# Shaping a minibinder against archaeal NusA

The target is a probable transcription termination protein NusA from Archaea, or possibly one domain of it: MVNEGIRLTDKEMRYIQLFEAATGVSVLDCIEDGDLVVFIVREGELGKALAGRGSRIKELARMMKKRVKVVEYADDSGKFIKNLLYPAEVLDPVRVTEKPDGRKIAVVTVSPRDKGIAIGKDGRNITLARQLIKRHFDVDHVIIQ

The starting design is an 82-residue minibinder: SIEEVIEELKELLEDEEFEEAYEVFEENYKELKKQLSKKGMGDTVDSVRRLIKRIARGEDINELFTANDAMDLLEMLLEKLN

The site on the target combines nonpolar surface, including L50, P87 and I117, with the basic residues R53, K58, R67, K69, R113 and K121. Target Y86 and D114 offer hydrogen-bonding partners. The binder meets this surface mainly with helix 3, helix 4 and the loop between them.

All structures and outcomes here are computed predictions, with no experimental check. Each mutant is made from the best design so far, called the working design, and compared with it.

## The two helices and their connecting loop

Is the R50M mutant predicted to be the better binder here?

Prediction: No, it is comparable, and the starting design stays. Binder R50, in helix 3, forms a salt bridge with target D114 and a hydrogen bond to the backbone of target P87, but it also lies against the like-charged target R113. Methionine only grazes R113 and D114, while binder S47 and M76 find new contacts. Those contacts and relief from repulsion may offset the lost polar bonds.

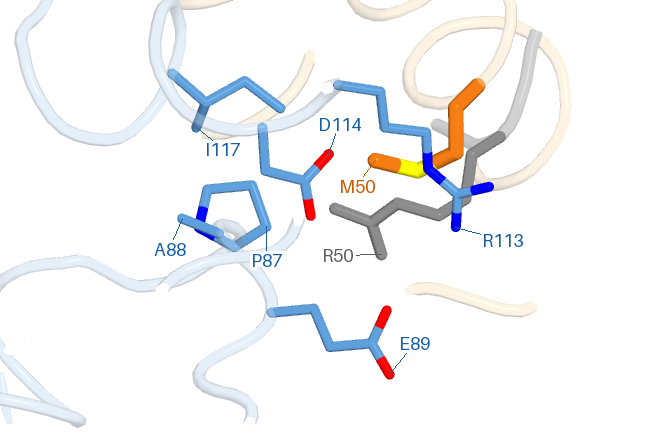
Binder mutation R50M near target P87, R113 and D114, with the old side chain gray, the new one orange and target residues blue. Dashes in these pictures mark polar contacts in a single prediction; the text counts only contacts that most of the models share.

What happens to affinity for the target when F65W is introduced into the binder?

Prediction: Modelled affinity rises sharply, and this mutant becomes the working design. In helix 4, F65 rests against target K69. Tryptophan keeps that contact and also reaches L36 and V68 on the target's strands, while binder T66 settles against target P87. The larger ring probably covers nonpolar surface that phenylalanine leaves unused.

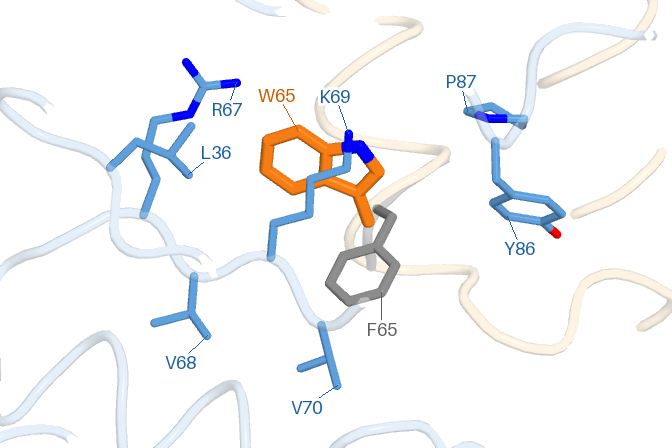
Binder mutation F65W with target L36, V68 and K69.

Should D60V/I61M be adopted or avoided?

Prediction: Avoided, since computed binding drops steeply. In the binder's loop, M61 gains packing against target L46, but V60 cannot make the hydrogen bond that D60 makes to target Y86. Binder R54 loses its bond to Y86 too. Depriving the tyrosine of these partners is a plausible cause, although the two mutations are not tested separately.

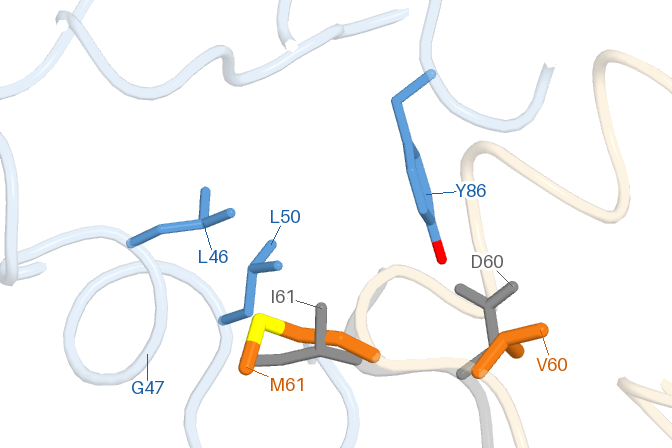
Binder mutations D60V/I61M with target L46, L50 and Y86.

How does the D72H/L73M mutant stack up against the working design?

Prediction: It falls behind on predicted binding. Binder D72 forms a salt bridge with target R67, whereas the mostly neutral histidine merely rests against it. Binder L73 touches target G116 and I117, and methionine keeps only I117. Either loss in helix 4 could contribute.

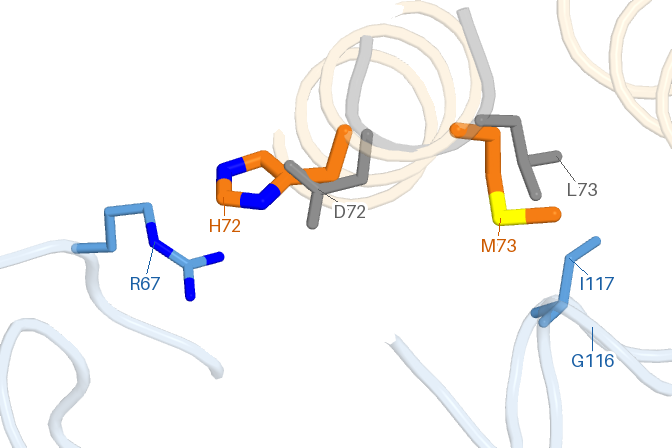
Binder mutations D72H/L73M with target R67, G116 and I117.

What change in predicted affinity results from D43I/T66D?

Prediction: Predicted affinity falls a long way. Binder position 43 largely lets go of target R113, and position 66 of target P87. Despite some new contacts along helix 4, binder L51 also leaves P87, and binder N62 loses a hydrogen bond to the backbone of target V70. A carboxylate beside the nonpolar proline may be costly, but the pair does not isolate that effect.

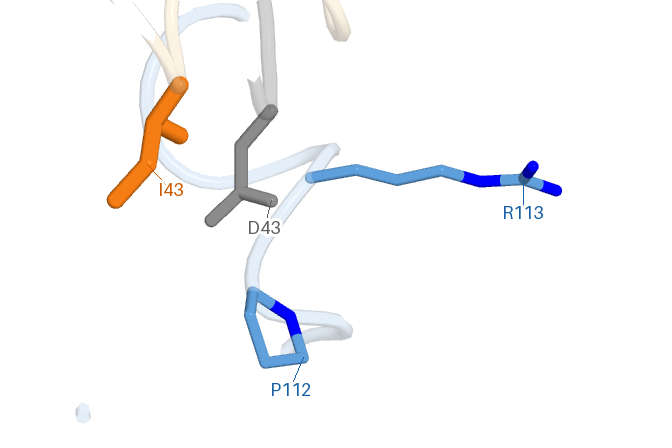
Binder mutation D43I with target P112 and R113.

Does F18L/R50K gain or cost us anything in binding?

Prediction: It costs predicted binding. Binder position 18 only brushes target R53 with either side chain. K50 retains the salt bridge to target D114 but lacks arginine's bond to the target P87 backbone and its packing on target R113. Since R50M gives these up without penalty, the contacts do not clearly explain the decline, and F18L may share responsibility.

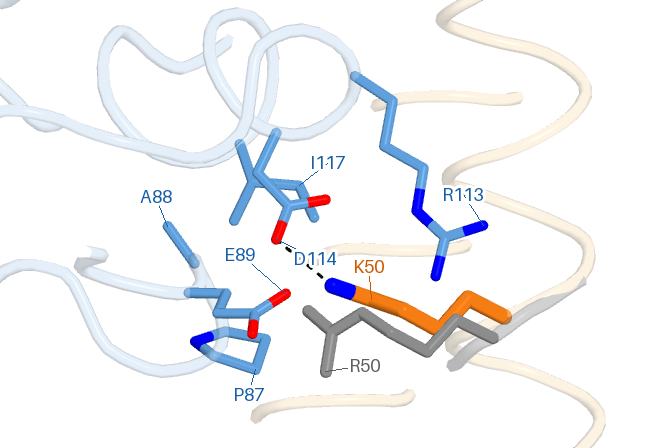
Binder mutation R50K with target P87, R113 and D114.

## Around target R53, R113 and I117

Is the E63K mutant predicted to be the better binder here?

Prediction: No, it is predicted to be worse. Binder E63 forms a salt bridge with target R53, while lysine finds no lasting contact. The mutation both removes an attraction and puts a positive charge near a basic part of the target, so repulsion may matter more than the missing bridge.

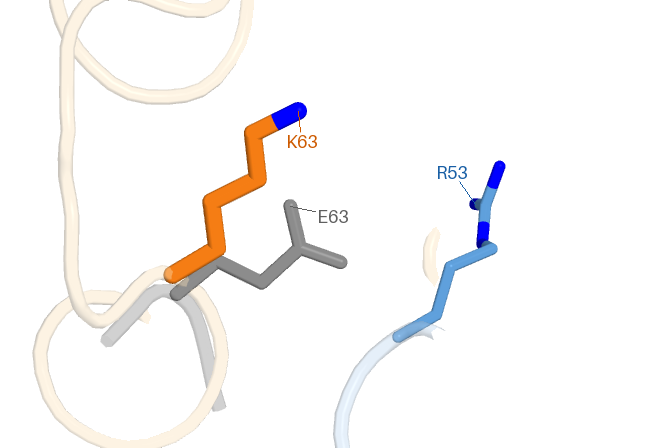
Binder mutation E63K with target R53.

What happens to affinity when L73I is introduced?

Prediction: Computed affinity falls. Isoleucine keeps leucine's contact with target I117 but loses target G116, and binder D46 comes away from target R113. The two side chains are equal in size, so shape is the likely issue: branching next to the backbone may fit this helical position less well.

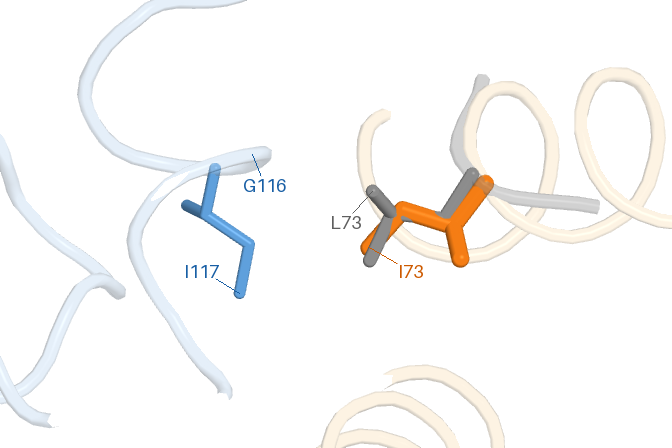
Binder mutation L73I with target G116 and I117.

Should T44R/R50W be adopted or avoided?

Prediction: Avoided, as modelled binding drops heavily. Binder R44 reaches target G116 and binder W50 lies against target R113, but position 50 loses its bonds to target D114 and P87. R50M tolerates that loss, which points instead to tryptophan's bulk, the new arginine's placement, or both.

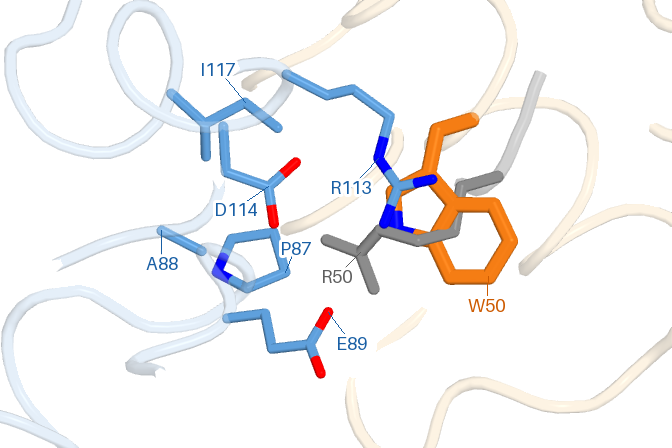
Binder mutation R50W with target P87, R113 and D114.

How does the D43N mutant compare with the working design?

Prediction: It is roughly level in predicted binding and is not kept. Aspartate and asparagine are similar in shape, and both lie against target R113. The negative charge at binder position 43 therefore seems to add little.

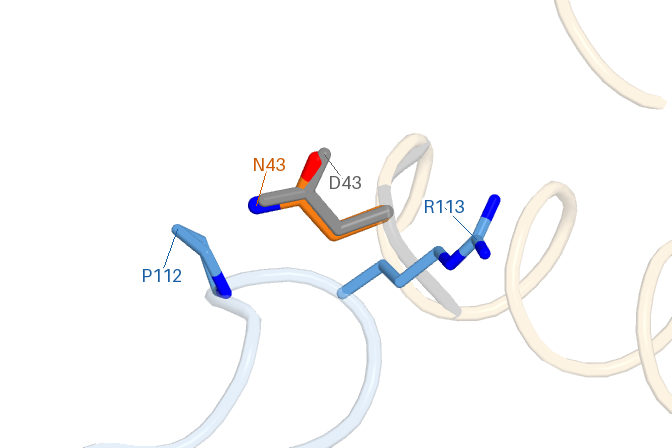
Binder mutation D43N with target P112 and R113.

How does predicted affinity respond to E63Y?

Prediction: Predicted affinity holds steady, so the binder retains E63. Tyrosine replaces the salt bridge to target R53 with packing against that residue and a hydrogen bond to its backbone. A negative charge is apparently not required here.

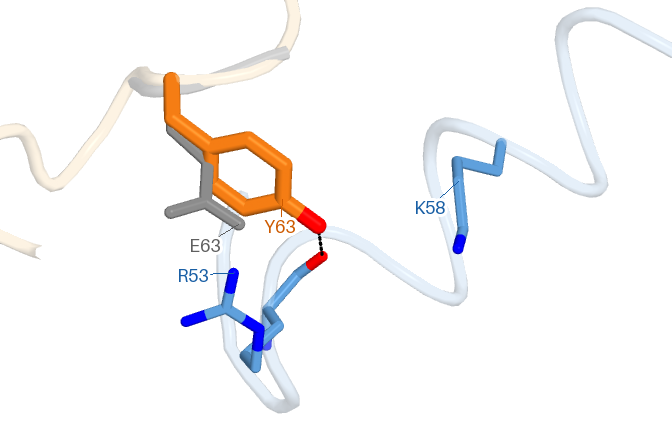
Binder mutation E63Y with target R53 and K58.

Does L73F gain or cost us anything in binding?

Prediction: Binding is expected to weaken. Phenylalanine keeps the contacts with target G116 and I117 and adds target G120, yet binder D46 loses its packing on target R113. The rigid ring may disturb how the helices sit. Touching more residues does not guarantee a better fit.

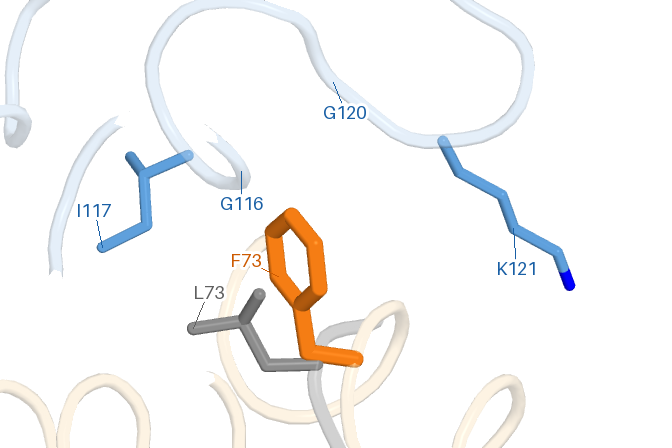
Binder mutation L73F with target G116, I117 and G120.

## The surface near target P87 and its charged surroundings

Is the S47G/R54M mutant predicted to be the better binder here?

Prediction: Yes, it is predicted to be far better, and both mutations join F65W in the working design. Binder S47 gives up a hydrogen bond to target D114, binder R54 gives up one to target Y86, and their replacements make only glancing contact. Elsewhere, binder N68 gains a hydrogen bond to target R67, and binder D72 and E75 meet target K121. Less bulk at 47 may let the binder settle differently, and less positive charge at 54 may suit this basic site, but neither mutation can be credited alone.

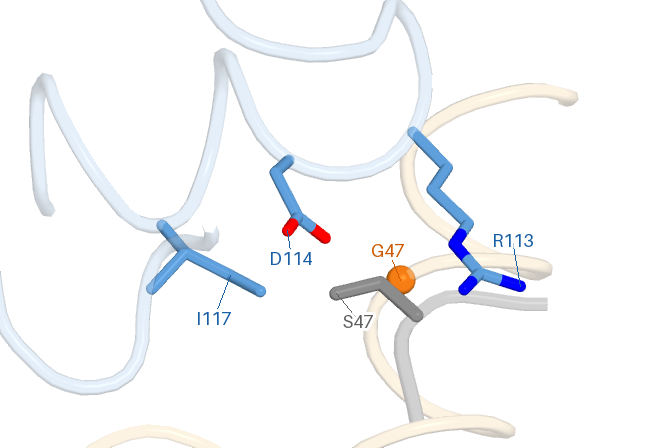
Binder mutation S47G with target R113, D114 and I117.

What happens to affinity when D69V is introduced?

Prediction: Modelled affinity rises, and D69V is carried forward. Binder D69 hovers near target Y86, P87 and I117 with little contact, whereas valine sits against P87. A small nonpolar side chain probably suits the proline ring better than a carboxylate, which is costly to shield from water.

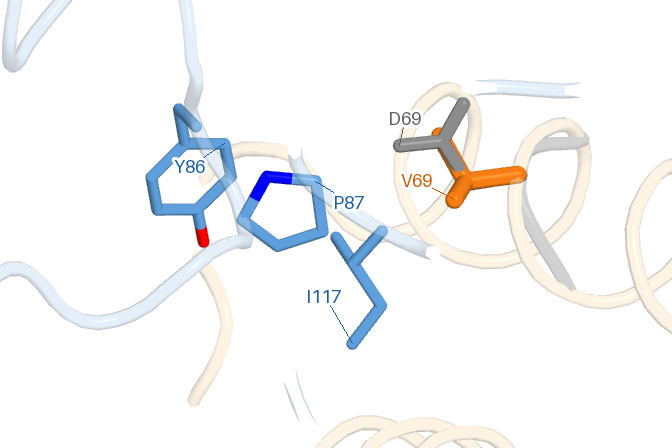
Binder mutation D69V with target Y86, P87 and I117.

Should D72H on its own be adopted or avoided?

Prediction: Avoided, because computed binding drops. Histidine still touches target R67, but the salt bridge is gone, and binder positions 72 and 75 both lose target K121. A new hydrogen bond from binder W65 to the target Y86 backbone does not make up the difference. This single mutation suggests that the two basic target residues favor an acidic partner.

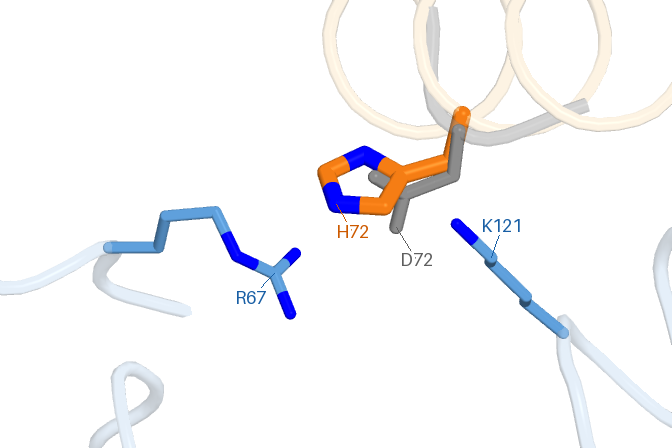
Binder mutation D72H with target R67 and K121.

How does the D43W/E63Y mutant stack up against the working design?

Prediction: The two are about level in predicted binding, and neither mutation is kept. Binder D43 now rests on target P112, and tryptophan extends that contact to target R113. Binder Y63 again trades the salt bridge with target R53 for packing and a backbone hydrogen bond, while binder W65 exchanges target V68 for Y86. Both mutated positions seem to accept large rings without a net benefit.

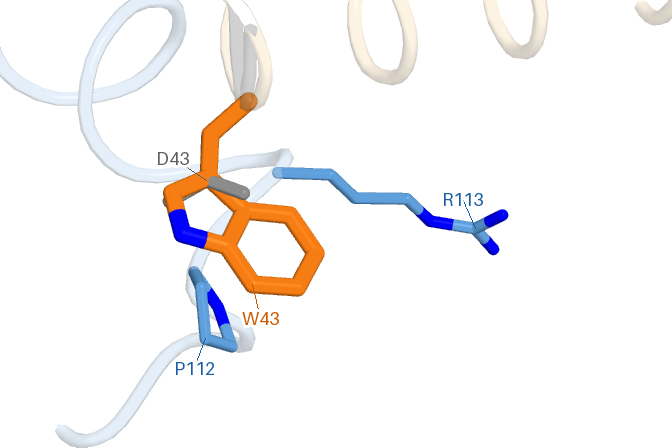
Binder mutation D43W with target P112 and R113.

What change in predicted affinity results from E63D?

Prediction: Predicted affinity stays about the same, and the working design is unchanged. The shorter aspartate loses the salt bridge to target R53 and makes no stable contact in its place. The bridge thus appears dispensable, which supports positive charge as the trouble with E63K.

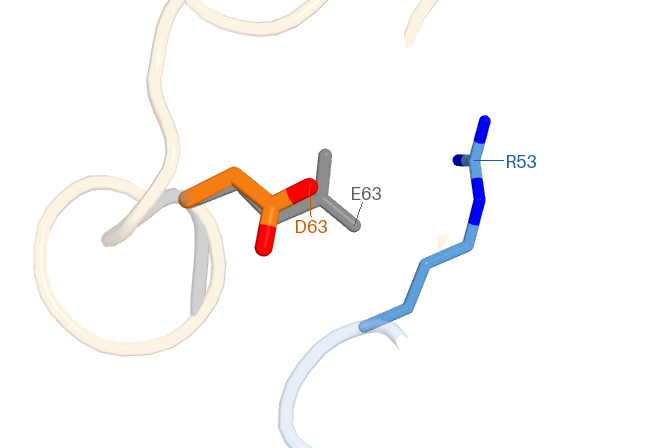
Binder mutation E63D with target R53.

Does D43L/G47I gain or cost us anything in binding?

Prediction: It costs a great deal of predicted binding. The mutant cannot be placed reliably on the target, so there are no new contacts to interpret. Binder G47 lies close to target R113, D114 and I117, where a branched side chain may not fit. Since binder position 43 tolerates asparagine and tryptophan, G47I is the likelier cause, though it is not isolated.

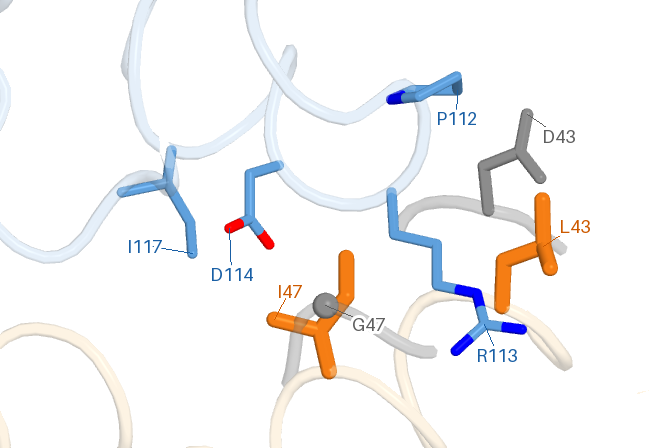
Binder mutations D43L/G47I with target P112, R113, D114 and I117.

## The whole interface

The best design overall carries S47G/R54M/F65W/D69V. It ranks far above the starting design, and its interface is predicted with confidence.

Its sequence is: SIEEVIEELKELLEDEEFEEAYEVFEENYKELKKQLSKKGMGDTVDGVRRLIKMIARGEDINELWTANVAMDLLEMLLEKLN

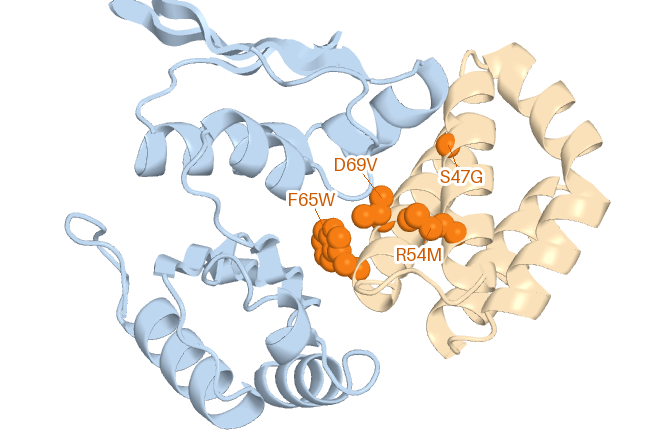
The final complex, with the target pale blue, the binder pale orange and side chains that differ from the start shown as orange spheres.

The predictions favor well-fitted nonpolar side chains along binder helix 4: tryptophan at 65 against target L36, V68 and K69, valine at 69 against target P87, and leucine at 73 against target I117. They also favor aspartate at 72, beside target R67 and K121. Each of these preferences is supported by a single mutation.

In helix 3, the predictions favor glycine at 47 together with methionine at 54. The binder's loop is best left with D60 and I61, preserving the hydrogen bond to target Y86, though this evidence also comes from a pair. Binder positions 43 and 63 are more permissive, and 50 accepts methionine in the starting design.

The predictions argue against lysine at binder position 63, histidine at 72, and isoleucine or phenylalanine at 73. Less certainly, because the mutations come in pairs, they discourage bulk at 47, a negative charge at 66, and arginine at 44 combined with tryptophan at 50.